# Minibinder design against an Fe-S metabolism associated domain

The target is an Fe-S metabolism associated domain-containing protein from Gemmatimonadota.

Target sequence: MESAAVDSGIPPSIDRVLRLFRSMGREEKMQALVQYSKKLEPLPERFKDLDRGAFNVPECQTRVDIIPEMRDGKMYFHADLNVRESPTIAAVLAIIFAAVNGQPPSTTLAIPGDFVSTLMESIGLAAREPGLNAMITRLKRYAREAQMLTA

Starting binder: NYVFVILLEIKRNPGNPDKYVDEVRRKLSKEEKKKFIKILKKVIKRLEKEGKDKKLLEALKKVLKKLESS

Modelled complex:
Amino acid sequence: MESAAVDSGIPPSIDRVLRLFRSMGREEKMQALVQYSKKLEPLPERFKDLDRGAFNVPECQTRVDIIPEMRDGKMYFHADLNVRESPTIAAVLAIIFAAVNGQPPSTTLAIPGDFVSTLMESIGLAAREPGLNAMITRLKRYAREAQMLTA
Amino acid sequence: NYVFVILLEIKRNPGNPDKYVDEVRRKLSKEEKKKFIKILKKVIKRLEKEGKDKKLLEALKKVLKKLESS
């Protein structure tokens, strides 16, 4: 059921999420966001001692740290934030991480510019989009750096 | 693992190489250290050919030298 997106340049995992959310009405999207916010894994213990200055997302109204990891050419992102304070951020990060973790950096780079607006359409959370877009910009920067440092 | 994390830290703040040597020794396994050293050598070689980013190059060389001096 996932074959139609290959020619668009959008990775199948990302295209699947976008198609799902486009098919949802407001209430379905809100329920999905609640469920995804519950799926965001806590920061792994191995990263809790890091100096977080290099990984903080300053554009967010609440404290959000995003820590990238490479394993065998595949990229994994981890987040540290207060989910109760920032459930929309947690949901969006969980959606993105589910789509890009375990993939090469090119998958992250292929996230389309309208990803956040597609997820947020008709929910009334436009004020959250600048911080969410800043998070995607940071993920893409990490992906470019992974390509450069491992080239 | 920490290999990519430490590389990003150095890239963003190259002015304290000893901090990163200590972090590598504390956080990386023996196998991860070997991988980190291999990557350092590749990046150093590329930066030397390009002639760019002197501060990063100096920091990477200092980290490499200290790690190889056991």

All structures and binding outcomes described here come from computation, not from measurement.

## The N-terminal loop and its neighbors

In trial 1, Y2F+R12D is predicted to be advantageous. Y2, in the binder's N-terminal loop, rests against the target's R46, F47 and L50 and hydrogen bonds to the backbone of R46 and F47. F2 gives up that bonding but keeps the same neighbors, which suggests the ring matters more than the hydroxyl. In helix 1, D12 touches the target's A54 just as R12 does, with the charge reversed. Neither replacement can be credited alone, and both enter the working design.

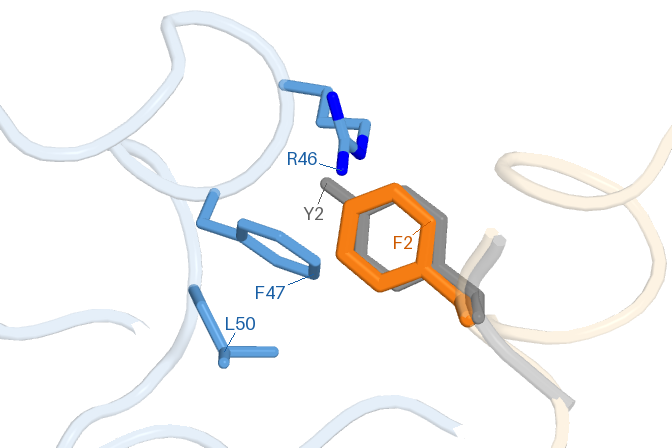
Y2F beside the target's R46, F47 and L50, with the old side chain in gray, the new one in orange and target residues in blue. Each close-up shows one of several predicted models, with close polar atoms joined by dashes; a bond that most other predictions lack is treated as absent in the text.

With N1S+E23Q+K30P in trial 2, computed binding goes down. S1 keeps the backbone hydrogen bond that N1 makes to the target's E69, and position 23 only grazes the target's L50 either way. The binder's D12 also trades the target's A54 for a salt bridge to R141. Position 30 makes no lasting target contact, but proline lacks a backbone NH and could disturb binder helix 3. The working design is unchanged.

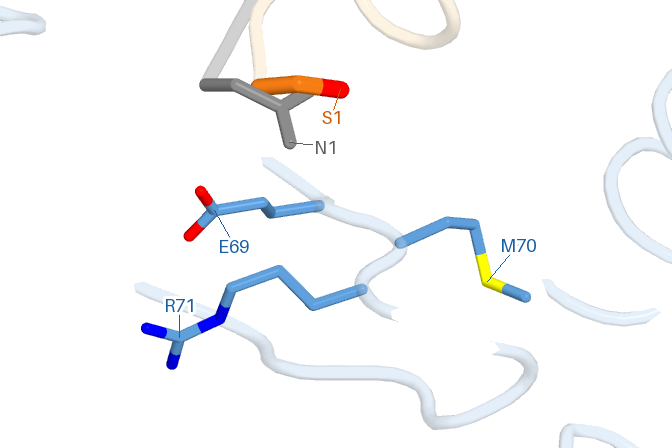
N1S near the target's E69, M70 and R71.

Trial 3 is N1S alone, which is predicted to be tolerated, with no clear gain, so N1 stays. The hydrogen bond to the target's E69 persists, as one might expect of a backbone interaction. The previous loss therefore probably comes from E23Q, K30P or the combination.

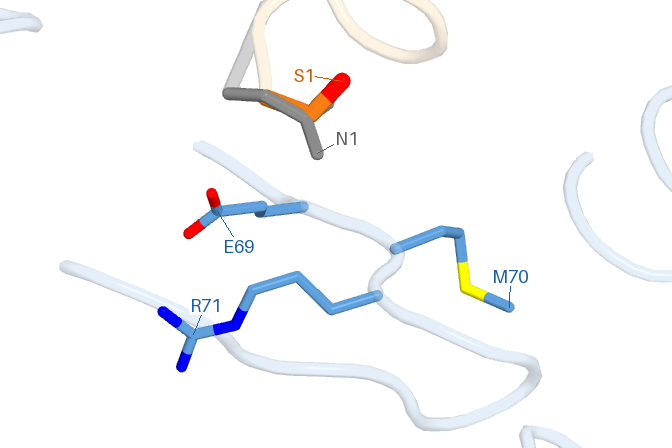
N1S as a single replacement, with the target's E69, M70 and R71.

## Helix 1 and the loop leading into it

N1E+F4A+L8Y, in trial 4, is expected to reduce affinity sharply and is dropped. The model no longer places the binder reliably, so only the old contacts can guide us. The binder's F4 lies among the target's P68, E69, M70, M75, E145 and A146, while L8, one turn along, meets F55, P68, Y142 and E145. Alanine would leave much of the first site empty, tyrosine may crowd the second, and E1 could be repelled by the target's E69.

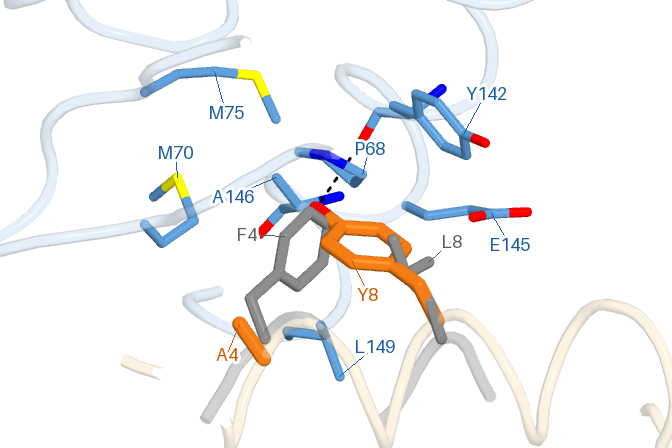
L8Y and F4A among target residues including P68, M70, Y142 and E145.

For K11L+K30P in trial 5, computed binding goes down steeply, and the pair is discarded. There is no dependable bound structure to inspect. The binder's K11 normally lies along the target's E145, an acidic partner better suited to lysine than to leucine. Proline in helix 3 is also a suspect, having appeared in an earlier losing variant.

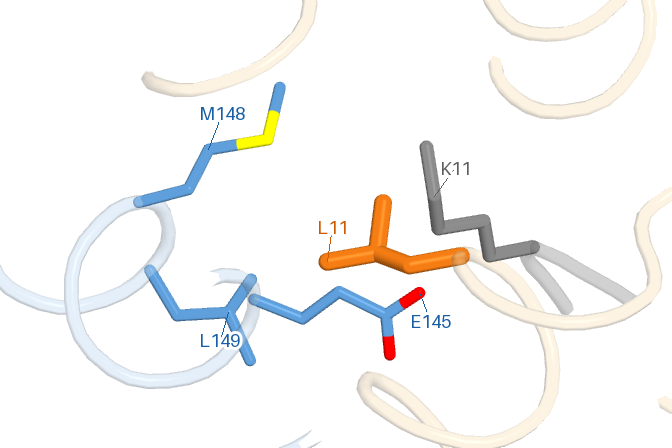
K11L with the target's E145, M148 and L149.

Trial 6, F2V+V5Y+L8Y, is predicted to bind far more weakly and is not kept. Its position on the target is uncertain. Valine removes the binder's ring from the target's R46, F47 and L50, while two tyrosines arrive where V5 and L8 share the target's F55. Too little bulk in one place and too much in the others is a plausible reading.

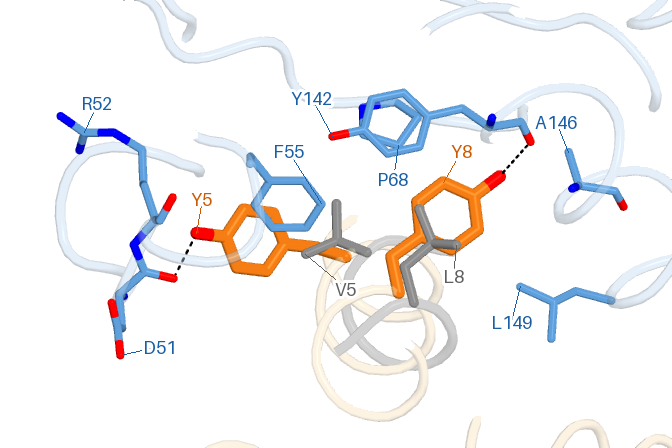
L8Y and V5Y near target residues including F55, P68 and Y142.

In trial 7, F2Y+V5H is predicted to be severely damaging, so the working design stands. Again the binder finds no reliable placement. Since Y2 fits the interface in the starting design, suspicion falls mainly on H5. It puts a polar ring where valine meets the target's hydrophobic L50 and F55.

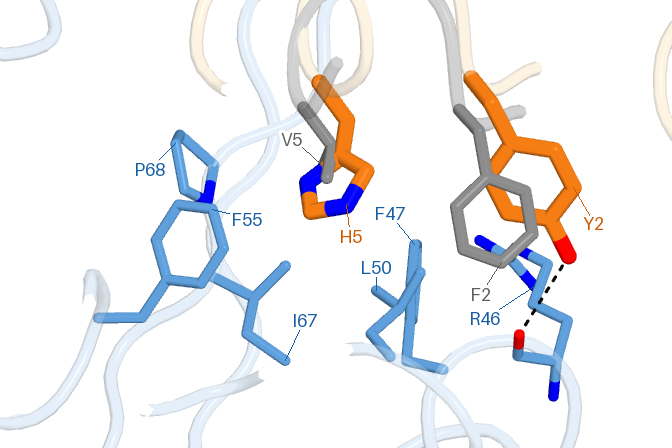
V5H and F2Y with target residues including R46, F47, L50 and F55.

Trial 8 combines F2W+F4L+I39V, which is expected to reduce affinity and is set aside. The binder's W2 still meets the target's R46 and F47 but loses L50, despite its larger ring. L4 keeps the target's P68, E69, M70 and A146 but no longer reaches M75 or E145. In helix 3, V39 loses isoleucine's faint touch on the target's L149 and T150, although the binder's R46 picks up L149. Each replacement gives up some contact, so the cost may be shared.

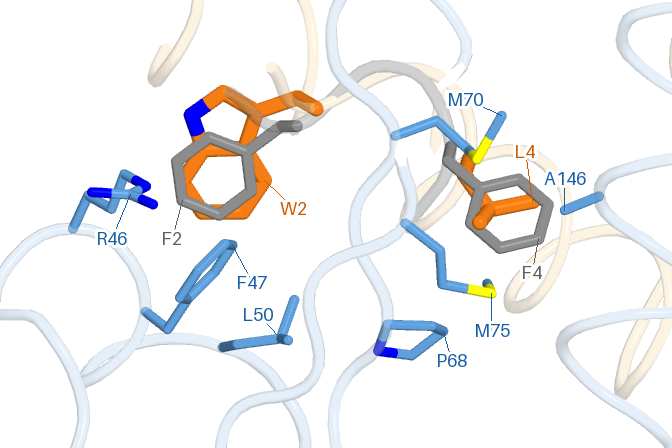
F4L and F2W with target residues including F47, L50, P68 and M70.

With N1W alone in trial 9, computed binding goes down sharply, and N1 is retained. No trustworthy complex emerges. The bond from binder position 1 to the target's E69 runs through the backbone, so the old contact does not explain this. Perhaps a bulky hydrophobic side chain changes how the terminus settles.

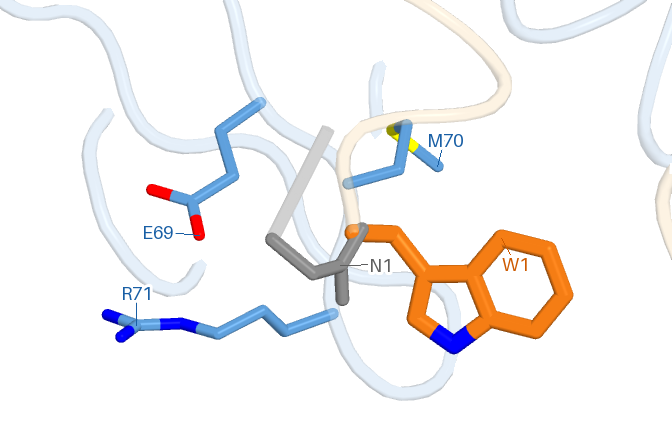
N1W near the target's E69, M70 and R71.

F4V+L8Y, trial 10, is predicted to bind much more weakly and is rejected. The model cannot settle on a bound arrangement. Valine is much shorter than the binder's F4 and unlikely to span the target's P68, M70 and A146. Every L8Y variant so far has fared very badly, but always alongside other replacements, so its own cost is unknown.

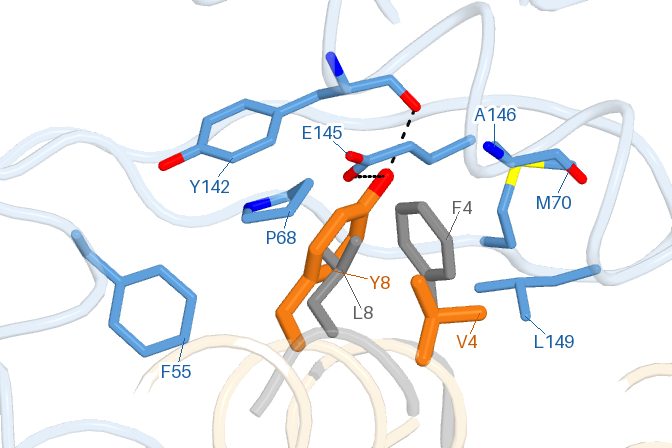
L8Y and F4V among target residues including F55, P68, M70 and Y142.

Trial 11, F4Y+L8K+K19L, is also predicted to be strongly damaging and is not adopted. With the docking uncertain, there are several candidate causes. Y4 adds a hydroxyl to a largely nonpolar site, and K8 brings a charge against the target's F55, P68 and Y142. In binder helix 2, L19 cannot make K19's salt bridge to the target's D51.

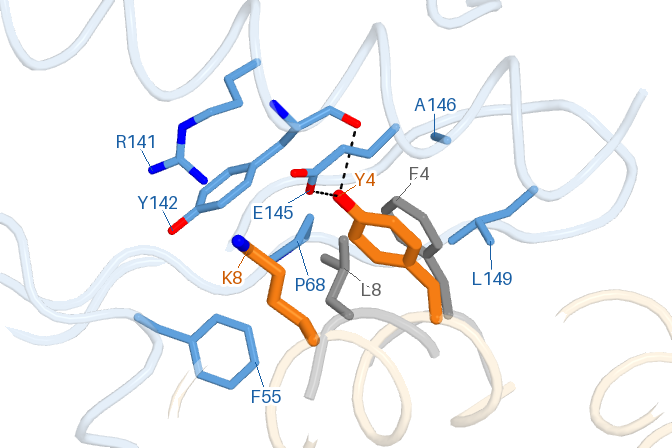
F4Y and L8K with target residues including F55, P68, Y142 and E145.

In trial 12, N1M is expected to reduce affinity greatly, leaving the working design as it is. No credible bound structure remains to show what happens at the target's E69. Methionine is flexible, so the problem at binder position 1 seems to go beyond tryptophan's rigid ring. The predictions appear to prefer a small polar residue, for reasons the contacts do not reveal.

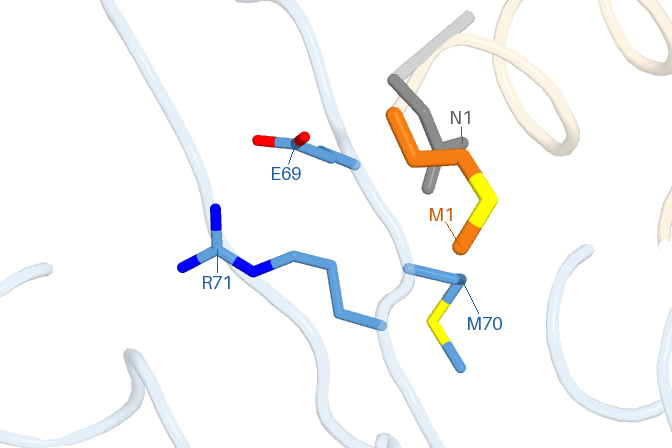
N1M near the target's E69, M70 and R71.

## The contacts around target F55 and L149

Trial 13, V5P+E9A+V43N, is predicted to bind far more tightly, and all three replacements join the working design. The binder's P5 keeps valine's contact with the target's F55, though it loses L50 in this model. Proline is often comfortable near the start of a helix and may stiffen this one. A9 withdraws an acidic side chain from the target's F55 and just brushes A54. In helix 3, N43 stays against the target's L149 and adds a hydrogen bond to its backbone, which valine's side chain cannot do.

Other contacts shift too. The binder's F4 reaches the target's T150, D12 leaves A54 for a salt bridge with R141, and K19 settles against D51. The binder's R46 loses its hydrogen bond to the backbone of the target's M148. No single replacement can claim the gain.

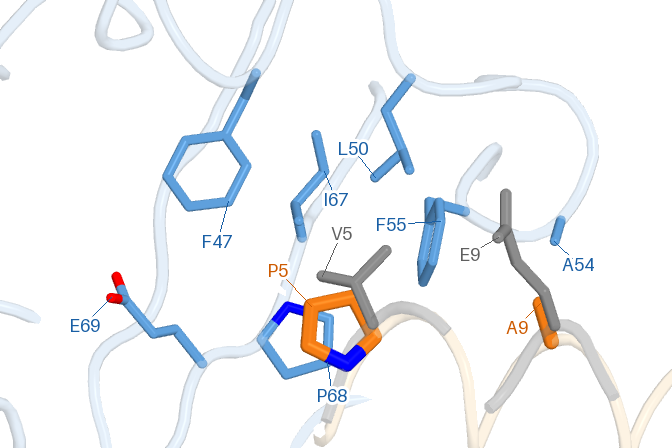
V5P and E9A with target residues including L50, A54 and F55.

With P5L in trial 14, computed binding goes down, so proline stays. The binder's L5 actually touches more of the target, adding F47, I67 and P68 to F55. New contacts also form between binder K11 and target L149, and between binder K35 and target D72. However, L8 loses the target's P68, D12 loses its bridge to R141, and K19 no longer rests against D51. The larger side chain seems to push the binder out of its better seating.

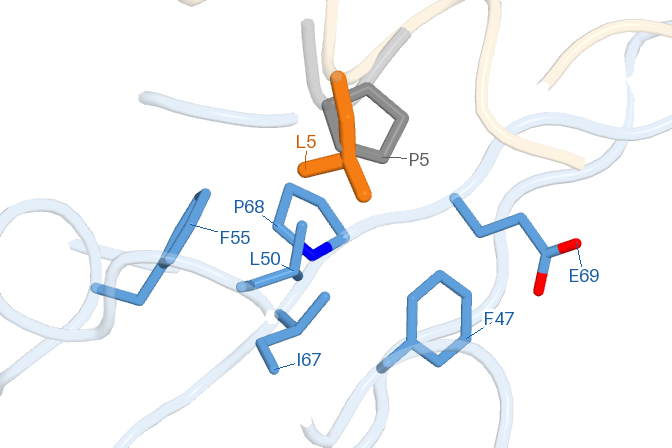
P5L with target residues including F47, F55, I67 and P68.

N1Y+F2M+F4I, in trial 15, is predicted to be very damaging and is discarded. The binder's Y1 leans on the target's R71 in place of the backbone bond to E69. M2 preserves phenylalanine's neighbors, but I4 retains only the target's M70 and T150. Helix 1 appears to shift: despite some new contacts, P5 loses the target's F55, L8 loses Y142, and K11 loses its salt bridge to E145. This fits the earlier hints about positions 1 and 4 without separating them.

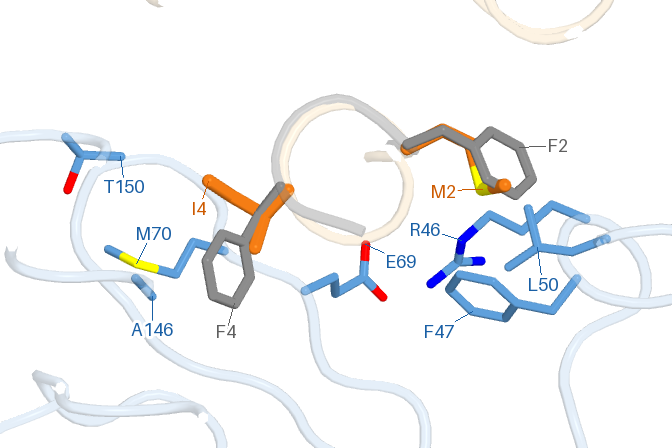
F4I and F2M with target residues including F47, L50, M70 and T150.

Trial 16, L7F+R46E, is predicted to bind more weakly and is not carried forward. The binder's F7 makes firmer contact with the target's L149 than leucine does, while E46 loses arginine's contact with the target's M148. Binder residues F4 and I39 also meet L149, but N43 loses both its contact and its hydrogen bond there, and F4 leaves the target's T150. Either the new ring or the loss of arginine could be dislodging N43.

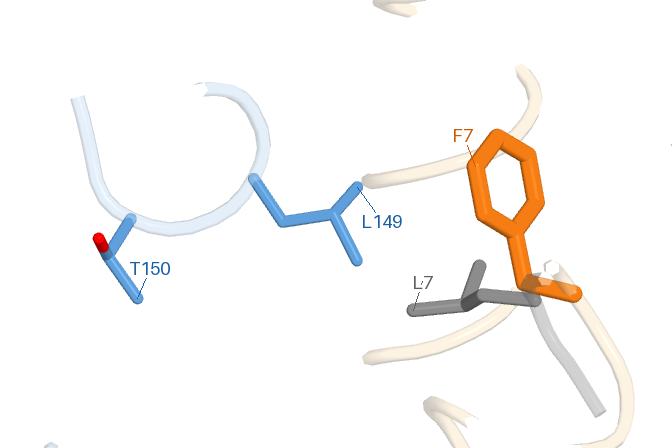
L7F beside the target's L149 and T150.

## Helix 2 and the polar rim

In trial 17, K27L is expected to enhance affinity and becomes part of the working design. The binder's K27 forms a salt bridge with the target's D49 and touches L50, whereas L27 lies against both. Exposed salt bridges often contribute little because water competes for the charges, so nonpolar contact beside L50 may be worth more. The gain comes even though the binder's E23 now sits near the target's similarly charged D51.

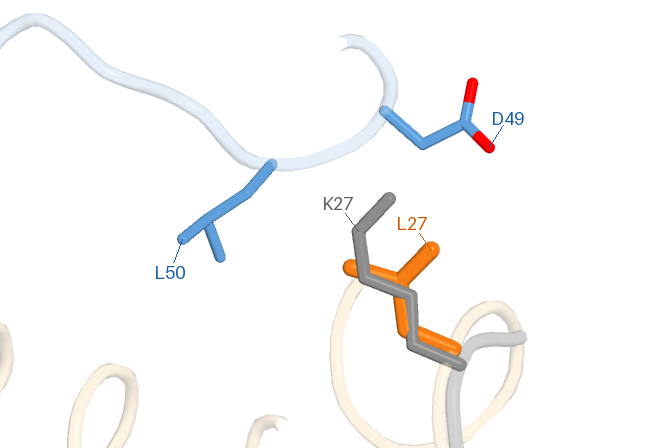
K27L beside the target's D49 and L50.

For K11L+E23Q in trial 18, computed binding goes down, and neither is kept. The binder's L11 touches the target's E145 and L149 but cannot form lysine's salt bridge to E145. Q23 removes the like-charge pairing with the target's D51, yet also loses E23's hydrogen bond to that residue's backbone. The binder's F4 exchanges the target's T150 for M75 and L149. The lost polar interactions probably outweigh the added hydrophobic contact.

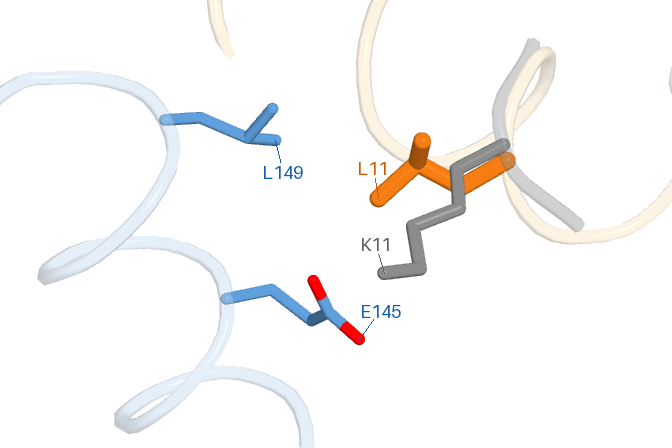
K11L with the target's E145 and L149.

## Helix 4

S69A, in trial 19, is predicted to be tolerated, with binding essentially unchanged, and is not adopted. This residue sits near the binder's C terminus, and neither serine nor alanine makes a lasting contact with the target.

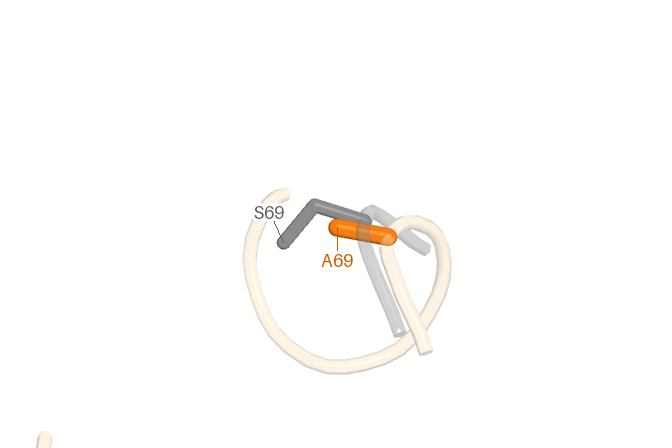
S69A, with no target residue close enough to be drawn.

## What the target wants from a binder

The best design is the one from trial 17. It carries Y2F+V5P+E9A+R12D+K27L+V43N and is predicted to bind far more tightly than the starting binder, with a confidently modelled interface.

Final binder: NFVFPILLAIKDNPGNPDKYVDEVRRLLSKEEKKKFIKILKKNIKRLEKEGKDKKLLEALKKVLKKLESS

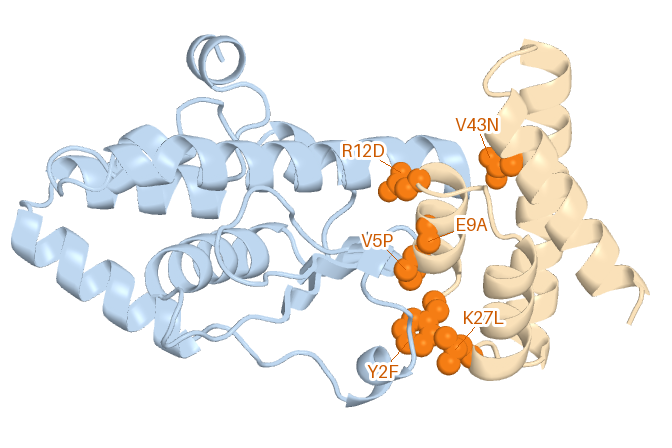
The final complex, with the target in pale blue, the binder in pale orange and side chains that differ from the start as orange spheres.

The predictions favor a closely fitted hydrophobic center. That means phenylalanine at binder position 2 against the target's R46, F47 and L50, and another at 4 against P68, M70 and A146. A compact proline at 5 suits the target's L50 and F55, and leucine at 8 suits P68 and Y142. Leucine at 27 extends the contact over the target's D49 and L50. The evidence for 2, 4 and 8 comes only from combined replacements.

Around that center, the predictions favor a small polar residue at position 1, whose backbone bonds to the target's E69. The binder's K11, D12 and K19 pair with the target's E145, R141 and D51, respectively, and E23 bonds to the backbone of D51. In helix 3, the binder's K42 and N43 hydrogen bond to the backbone of the target's A151 and L149, while the binder's R46 rests on M148.

They disfavor large hydrophobic residues at position 1 and extra bulk at 5. Less certainly, they argue against shrinking F4, putting tyrosine or lysine at 8, removing the charge at 11, and introducing proline at 30. Added contact seems to help only when the rest of the binder keeps its seating.